Student: The target is a bacterial Phage-Barnase-EndoU-ColicinE5/D-RelE like nuclease 2 domain-containing protein: MGAKRGAGAFVEIGVNRQLPSSRWYIEGDMKLATDYRGVSIRITYERLAHIIEHPELSDMEPAIMETLNNPEEVRRSQSDDKAFLYYRFLRATPAGDKYLCAVVKEGGVDAFLLTAYLTDKIKKSEMVWKKK

The starting minibinder is: QKKEKEEKELRDELFSIADRVGYKEADKKSAKKLRKLAIEYIKKGFPLSDLENVKFILKVYDNYDDLVIEMIKIIEEIIKQ

How does it sit?

Tutor: Structures and binding effects alike are computed here, not measured, and may be mistaken. In each contact, I name the binder's residue first and the target's second. On helix 1, Lys8 and Asp12 meet Glu46, Asp19 forms a salt bridge with Arg47, and Tyr23 rests against His54 and Leu57. On helix 3, Phe56 and Ile57 cover Leu114, while Val60 touches Tyr117.

Student: Round one changes Asp12 to Asn, beside the target's like-charged Glu46, and Val60 to Leu, against its Tyr117. What happens?

Tutor: The pair ranks better and becomes the running best. Asn12 gains a backbone hydrogen bond with His50; Leu60 adds Val103 and a backbone hydrogen bond with Lys123. Fuller packing or reduced repulsion could be responsible.

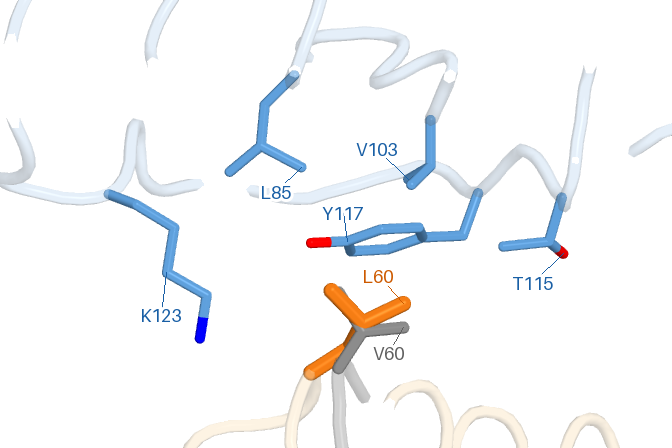
Val60 to Leu, old side chain gray and new orange, with target Val103, Tyr117 and Lys123 in blue. Only one of the repeated predictions is pictured each time, with dashes for its possible hydrogen bonds; some don't hold up in repeat predictions, and the text doesn't count them.

Student: What about Phe15 to Trp, against the target's Arg47 and Leu114, with Asp62 to Asn, a loop position paired with its Lys123?

Tutor: That is predicted to diminish binding. Trp15 keeps the same partners, but Asn62 loses the salt bridge, a plausible cause.

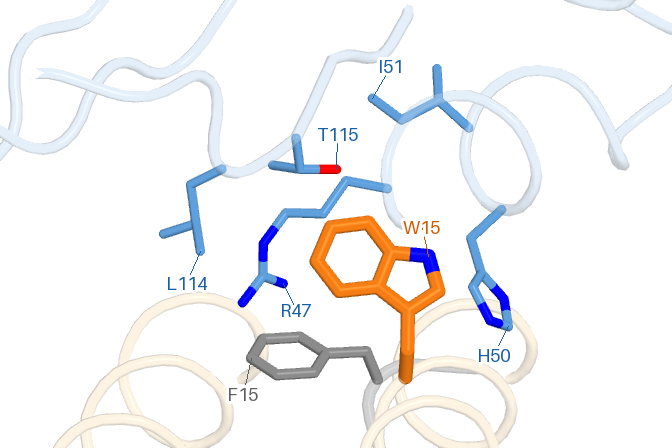
Phe15 to Trp, with target Arg47 and Leu114.

Student: Asn53 hydrogen-bonds to the target's Lys105, and Phe56 spans its Ser77, Asp80, Ala83, Val103 and Leu114. Suppose we change Asn53 to Asp and Phe56 to Ile?

Tutor: It ranks about level, so neither is kept. Asp53 forms a salt bridge with Lys105, perhaps offsetting the smaller footprint of Ile56.

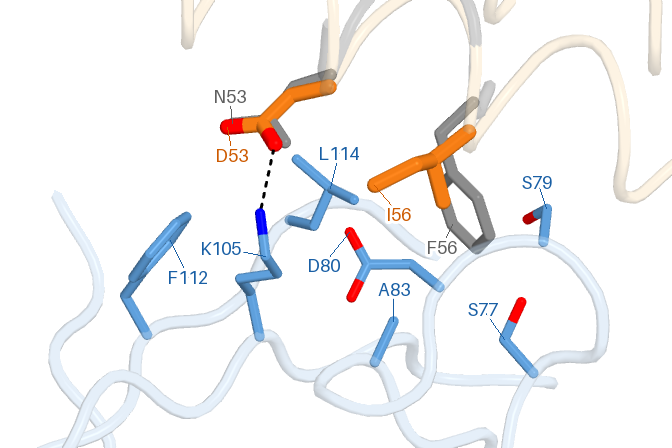
Asn53 to Asp and Phe56 to Ile, with target Asp80, Lys105 and Leu114.

Student: And Lys8 to Ser, where lysine grazes the target's Glu46, plus Leu60 to Pro, over its Val103 and Tyr117?

Tutor: Binding is far less likely, by the model, and no reliable placement emerges. Proline lacks a backbone amide hydrogen and may distort helix 3.

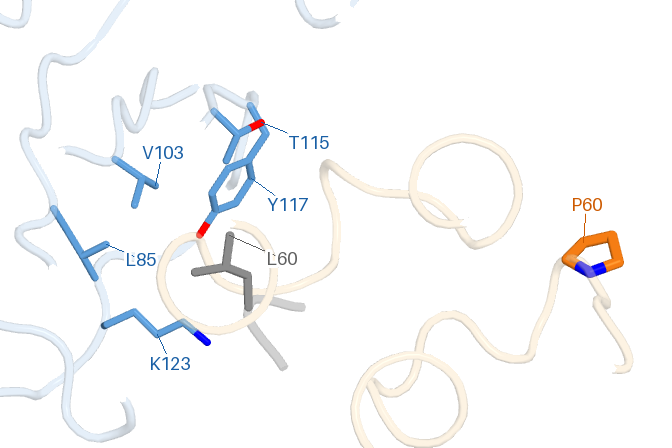
Leu60 to Pro laid onto the earlier pose, with target Val103 and Tyr117.

Student: Asn12 meets the target's Glu46 and His50, and Tyr23 its His54 and Glu56. How do Asn12 to Arg and Tyr23 to Phe fare?

Tutor: They rank worse. Arg12 only brushes its partners, while Phe23 adds Leu57. Arginine may sit poorly near the target's positive Arg47, or the missing hydroxyl may matter.

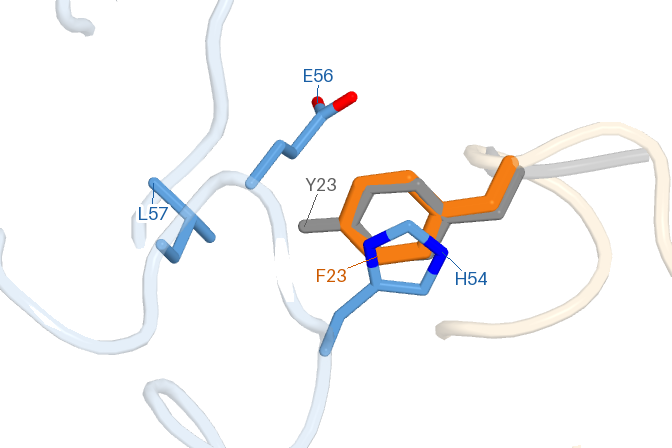
Tyr23 to Phe, with target His54, Glu56 and Leu57.

Student: What of Lys8 to Glu, near the target's Glu46, and Glu25 to Lys, in a loop hydrogen-bonded to its His54?

Tutor: The design is inferior by the score. Neither new residue holds a contact, and Arg11 loses a salt bridge with Glu46. The reversed charges probably suit these surroundings less.

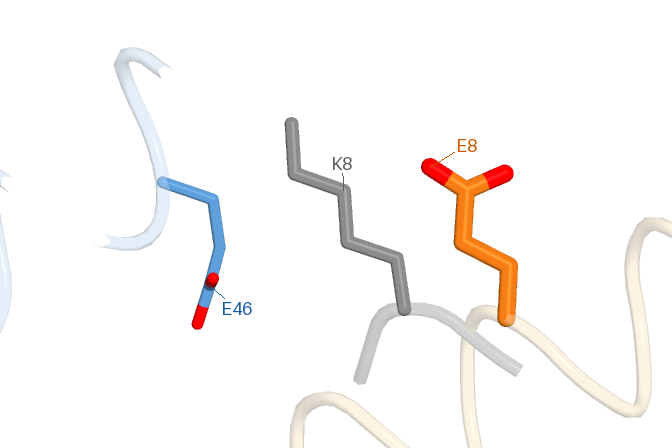
Lys8 to Glu, with target Glu46.

Student: Then Arg11 to His, at that bridge to the target's Glu46, with Tyr61 to Val, a loop position against its Tyr117?

Tutor: It ranks far worse, and the binding arrangement becomes uncertain. Losing the charge, the aromatic ring or both could explain it.

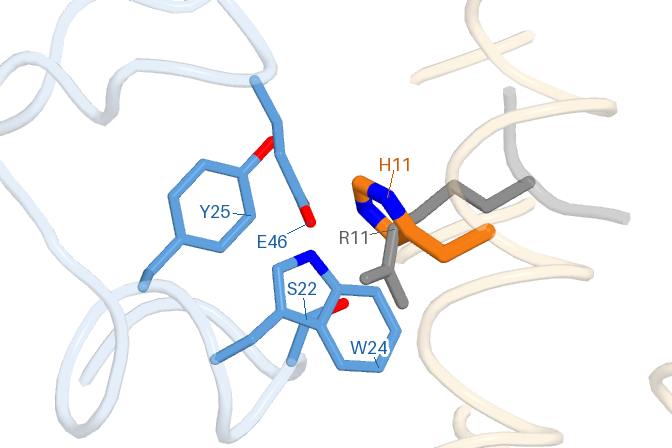
Arg11 to His, with target Trp24, Tyr25 and Glu46.

Student: Phe56 and Leu60 both touch the target's Val103. What follows from Phe56 to Tyr and Leu60 to Tyr?

Tutor: Predicted binding diminishes sharply, with no trustworthy complex to inspect. The added bulk and hydroxyls may overcrowd this partly nonpolar patch.

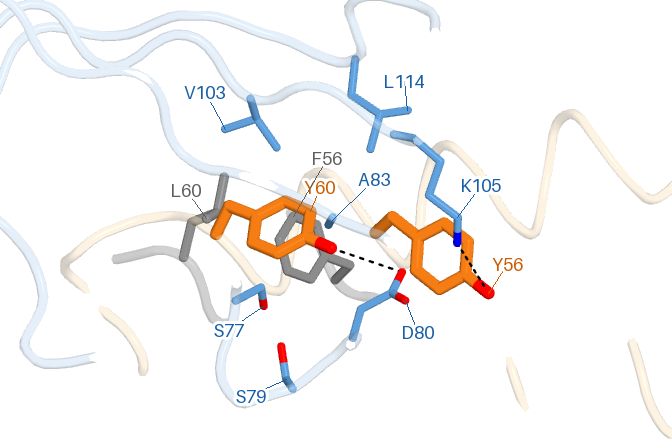
Phe56 to Tyr and Leu60 to Tyr, with target Ala83, Val103 and Leu114.

Student: How about Phe15 to Tyr and Phe56 to Ile, where both rings lean on the target's Leu114?

Tutor: Together they are predicted to boost binding, and both carry forward. Tyr15 keeps Arg47 and Leu114, Ile56 fits against Asp80, Ala83 and Leu114, and Ser16 gains a hydrogen bond to His50. The helices may seat better, though neither change is isolated.

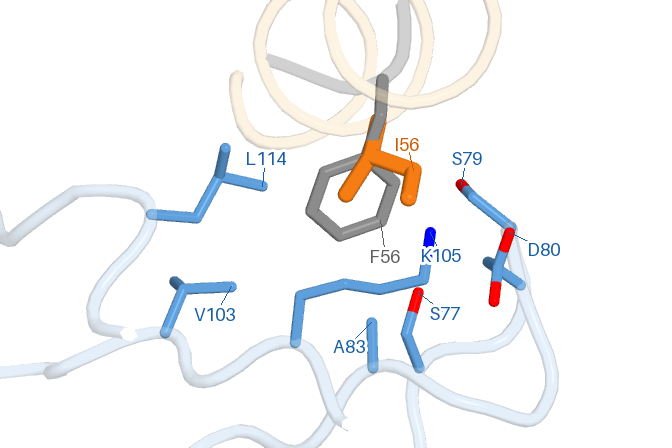
Phe56 to Ile, with target Asp80, Ala83 and Leu114.

Student: From there, Asn12 to Leu, against the target's Glu46, and Ile56 to Met, at its Ala83 and Leu114?

Tutor: That is far inferior by the score. Leu12 still meets Glu46, but Met56 merely skims its patch and Ser16 loses His50, suggesting a looser fit along both helices.

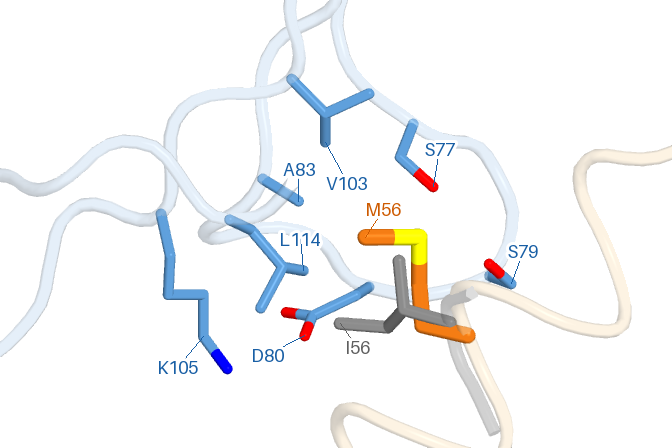
Ile56 to Met, with target Asp80, Ala83 and Leu114.

Student: And Ile56 to Val, on that same patch, with Leu60 to Gln, over the target's Val103 and Tyr117?

Tutor: It ranks worse. Gln60 adds hydrogen bonds to Ser77 and Ser79, but Val56 loses Ala83. The new bonds may not repay the cost of stripping water from an amide.

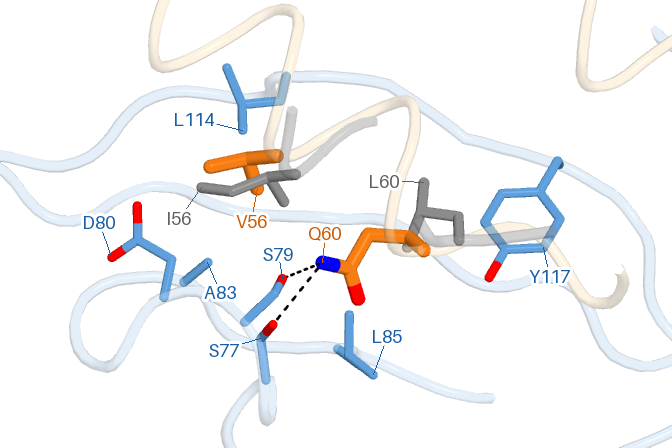
Ile56 to Val and Leu60 to Gln, with target Ser77, Ser79 and Ala83.

Student: Ile57 touches the target's Leu114, and Leu60 its Val103. What do Ile57 to Trp and Leu60 to Met do?

Tutor: By the model, they make binding much less likely. The binder finds no convincing position, so crowding by tryptophan is only a guess.

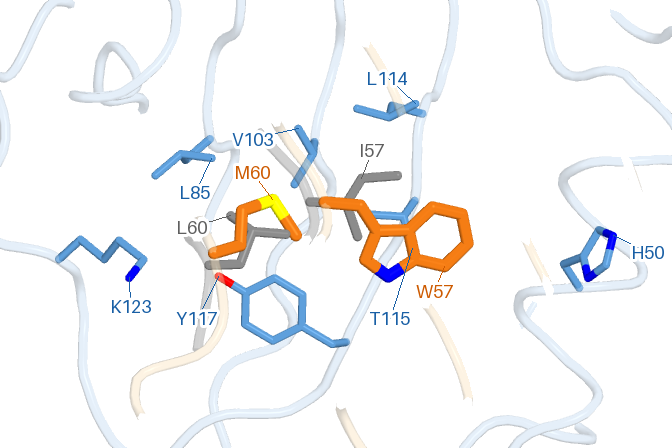
Ile57 to Trp and Leu60 to Met, with target Val103, Leu114 and Tyr117.

Student: What about Asn12 to Met, at the target's Glu46, with Tyr23 to Phe, at its His54?

Tutor: Those are predicted to diminish binding. Met12 retains Glu46 and Phe23 adds Glu56 and Leu57, so the contacts leave the drop unexplained.

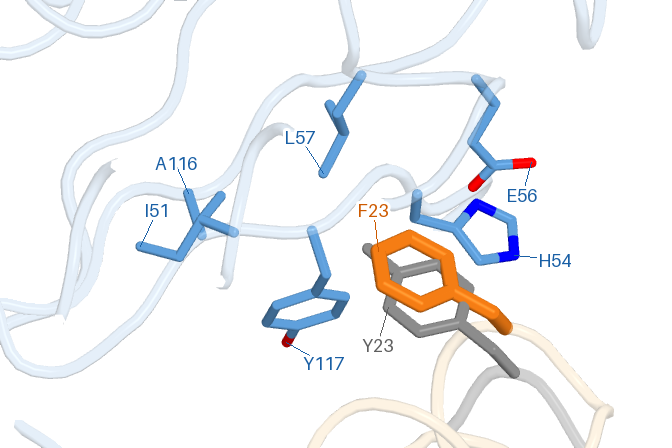
Tyr23 to Phe, with target His54, Leu57 and Ala116.

Student: Suppose we change Asn12 to Asp, back beside the target's Glu46, and Ile42 to Val, on helix 2 without lasting target contact?

Tutor: The result is superior by the score and becomes the running best. Asp12 now forms a salt bridge with Arg47 and a hydrogen bond with His50, which may outweigh repulsion from Glu46. This hints that Leu60 drove the first round's gain, although Val42 could contribute here.

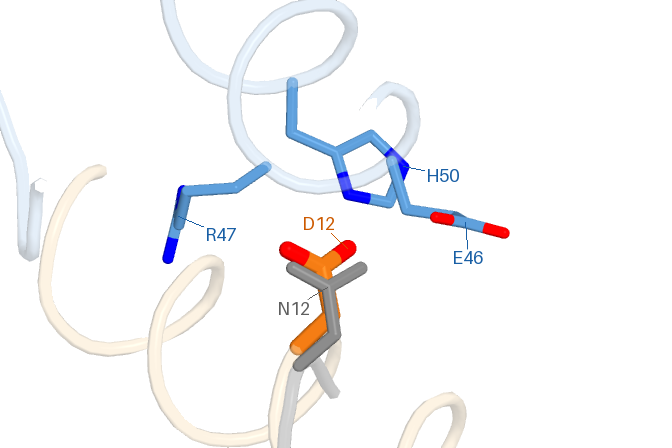
Asn12 to Asp, with target Glu46, Arg47 and His50.

Student: And Ile56 to Val with Leu60 to Ala, where the old side chains cover the target's Val103, Lys105, Leu114 and Tyr117?

Tutor: The pair ranks worse. Val56 no longer reaches Lys105, and Ala60 makes only a backbone hydrogen bond with Tyr117. Shorter side chains probably leave this surface underfilled.

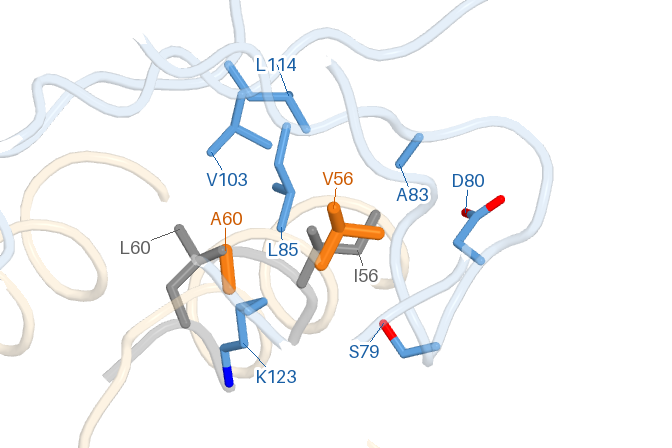
Ile56 to Val and Leu60 to Ala, with target Ala83, Val103 and Leu114.

Student: Lys8 now pairs with the target's Asp29, while Gly22 on helix 1 has no regular partner. What about Lys8 to Gln and Gly22 to Ile?

Tutor: The design is more likely to bind, by the model, and both stay. Gln8 rests on Thr44, Lys5 takes over Asp29, Ile22 reaches Tyr117, and Tyr23 hydrogen-bonds to the backbone of Ala116. Isoleucine against an aromatic ring plausibly helps, but the credit cannot be separated.

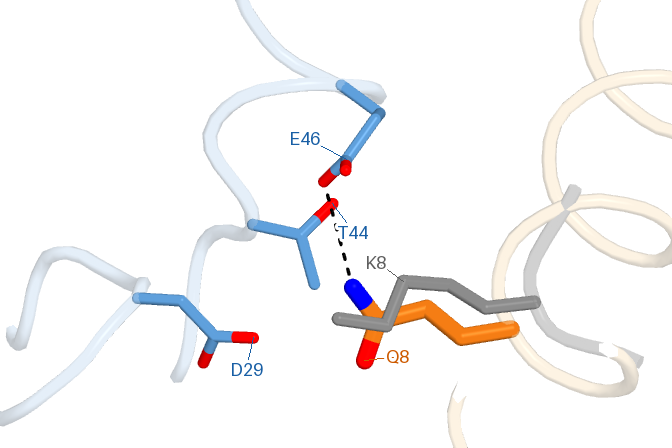
Lys8 to Gln, with target Asp29, Thr44 and Glu46.

Student: What of Gln8 to Lys, at the target's Thr44, and Asp19 to Tyr, where aspartate bonds to its Arg47 and Thr115?

Tutor: It ranks far worse. Lys8 only grazes Glu46, and Tyr19 lies against His50, Ile51 and His54. That packing apparently cannot replace the lost polar bonds, including the bridge from Lys5 to Asp29.

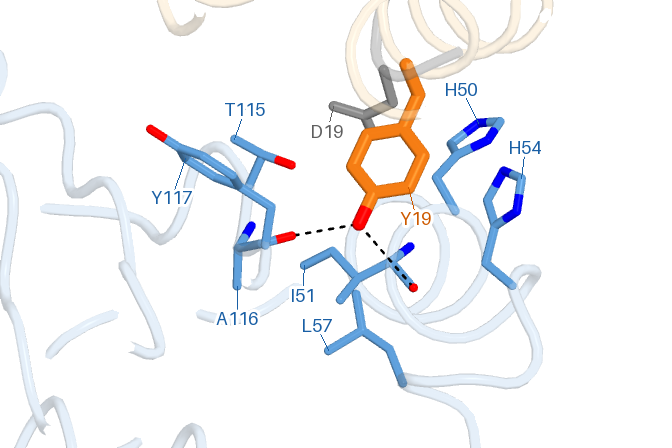
Asp19 to Tyr, with target His50, Ile51, His54 and Thr115.

Student: Which design is best overall?

Tutor: The one from round sixteen, which ranks far better than the start and has a confidently predicted interface. It carries Lys8 to Gln, Phe15 to Tyr, Gly22 to Ile, Ile42 to Val, Phe56 to Ile and Val60 to Leu: QKKEKEEQELRDELYSIADRVIYKEADKKSAKKLRKLAIEYVKKGFPLSDLENVKIILKLYDNYDDLVIEMIKIIEEIIKQ

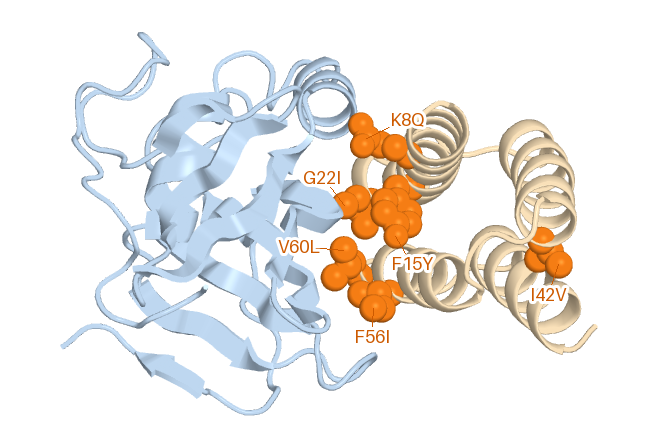
The final complex, target pale blue and binder pale orange, with changed side chains as orange spheres.

Student: So what does this target want?

Tutor: On helix 1, the predictions favor Asp12 and Asp19 around the target's Arg47, Ser16 bonding to its His50, and Tyr15, Ile22 and Tyr23 covering its Leu114, Tyr117 and His54. On helix 3, they favor medium, branched nonpolar side chains, Ile56, Ile57 and Leu60, across the target's Ala83, Val103, Leu114 and Tyr117. In the loops, they favor acidic Glu25 and Asp62 facing its His54 and Lys123.

Since the changes come in pairs, individual preferences are tentative. Still, the predictions argue against removing the acids at binder positions 19, 25 and 62, placing long side chains at 12, dropping the hydroxyl of Tyr23, adding bulky rings to helix 3, or putting proline, alanine or glutamine at 60.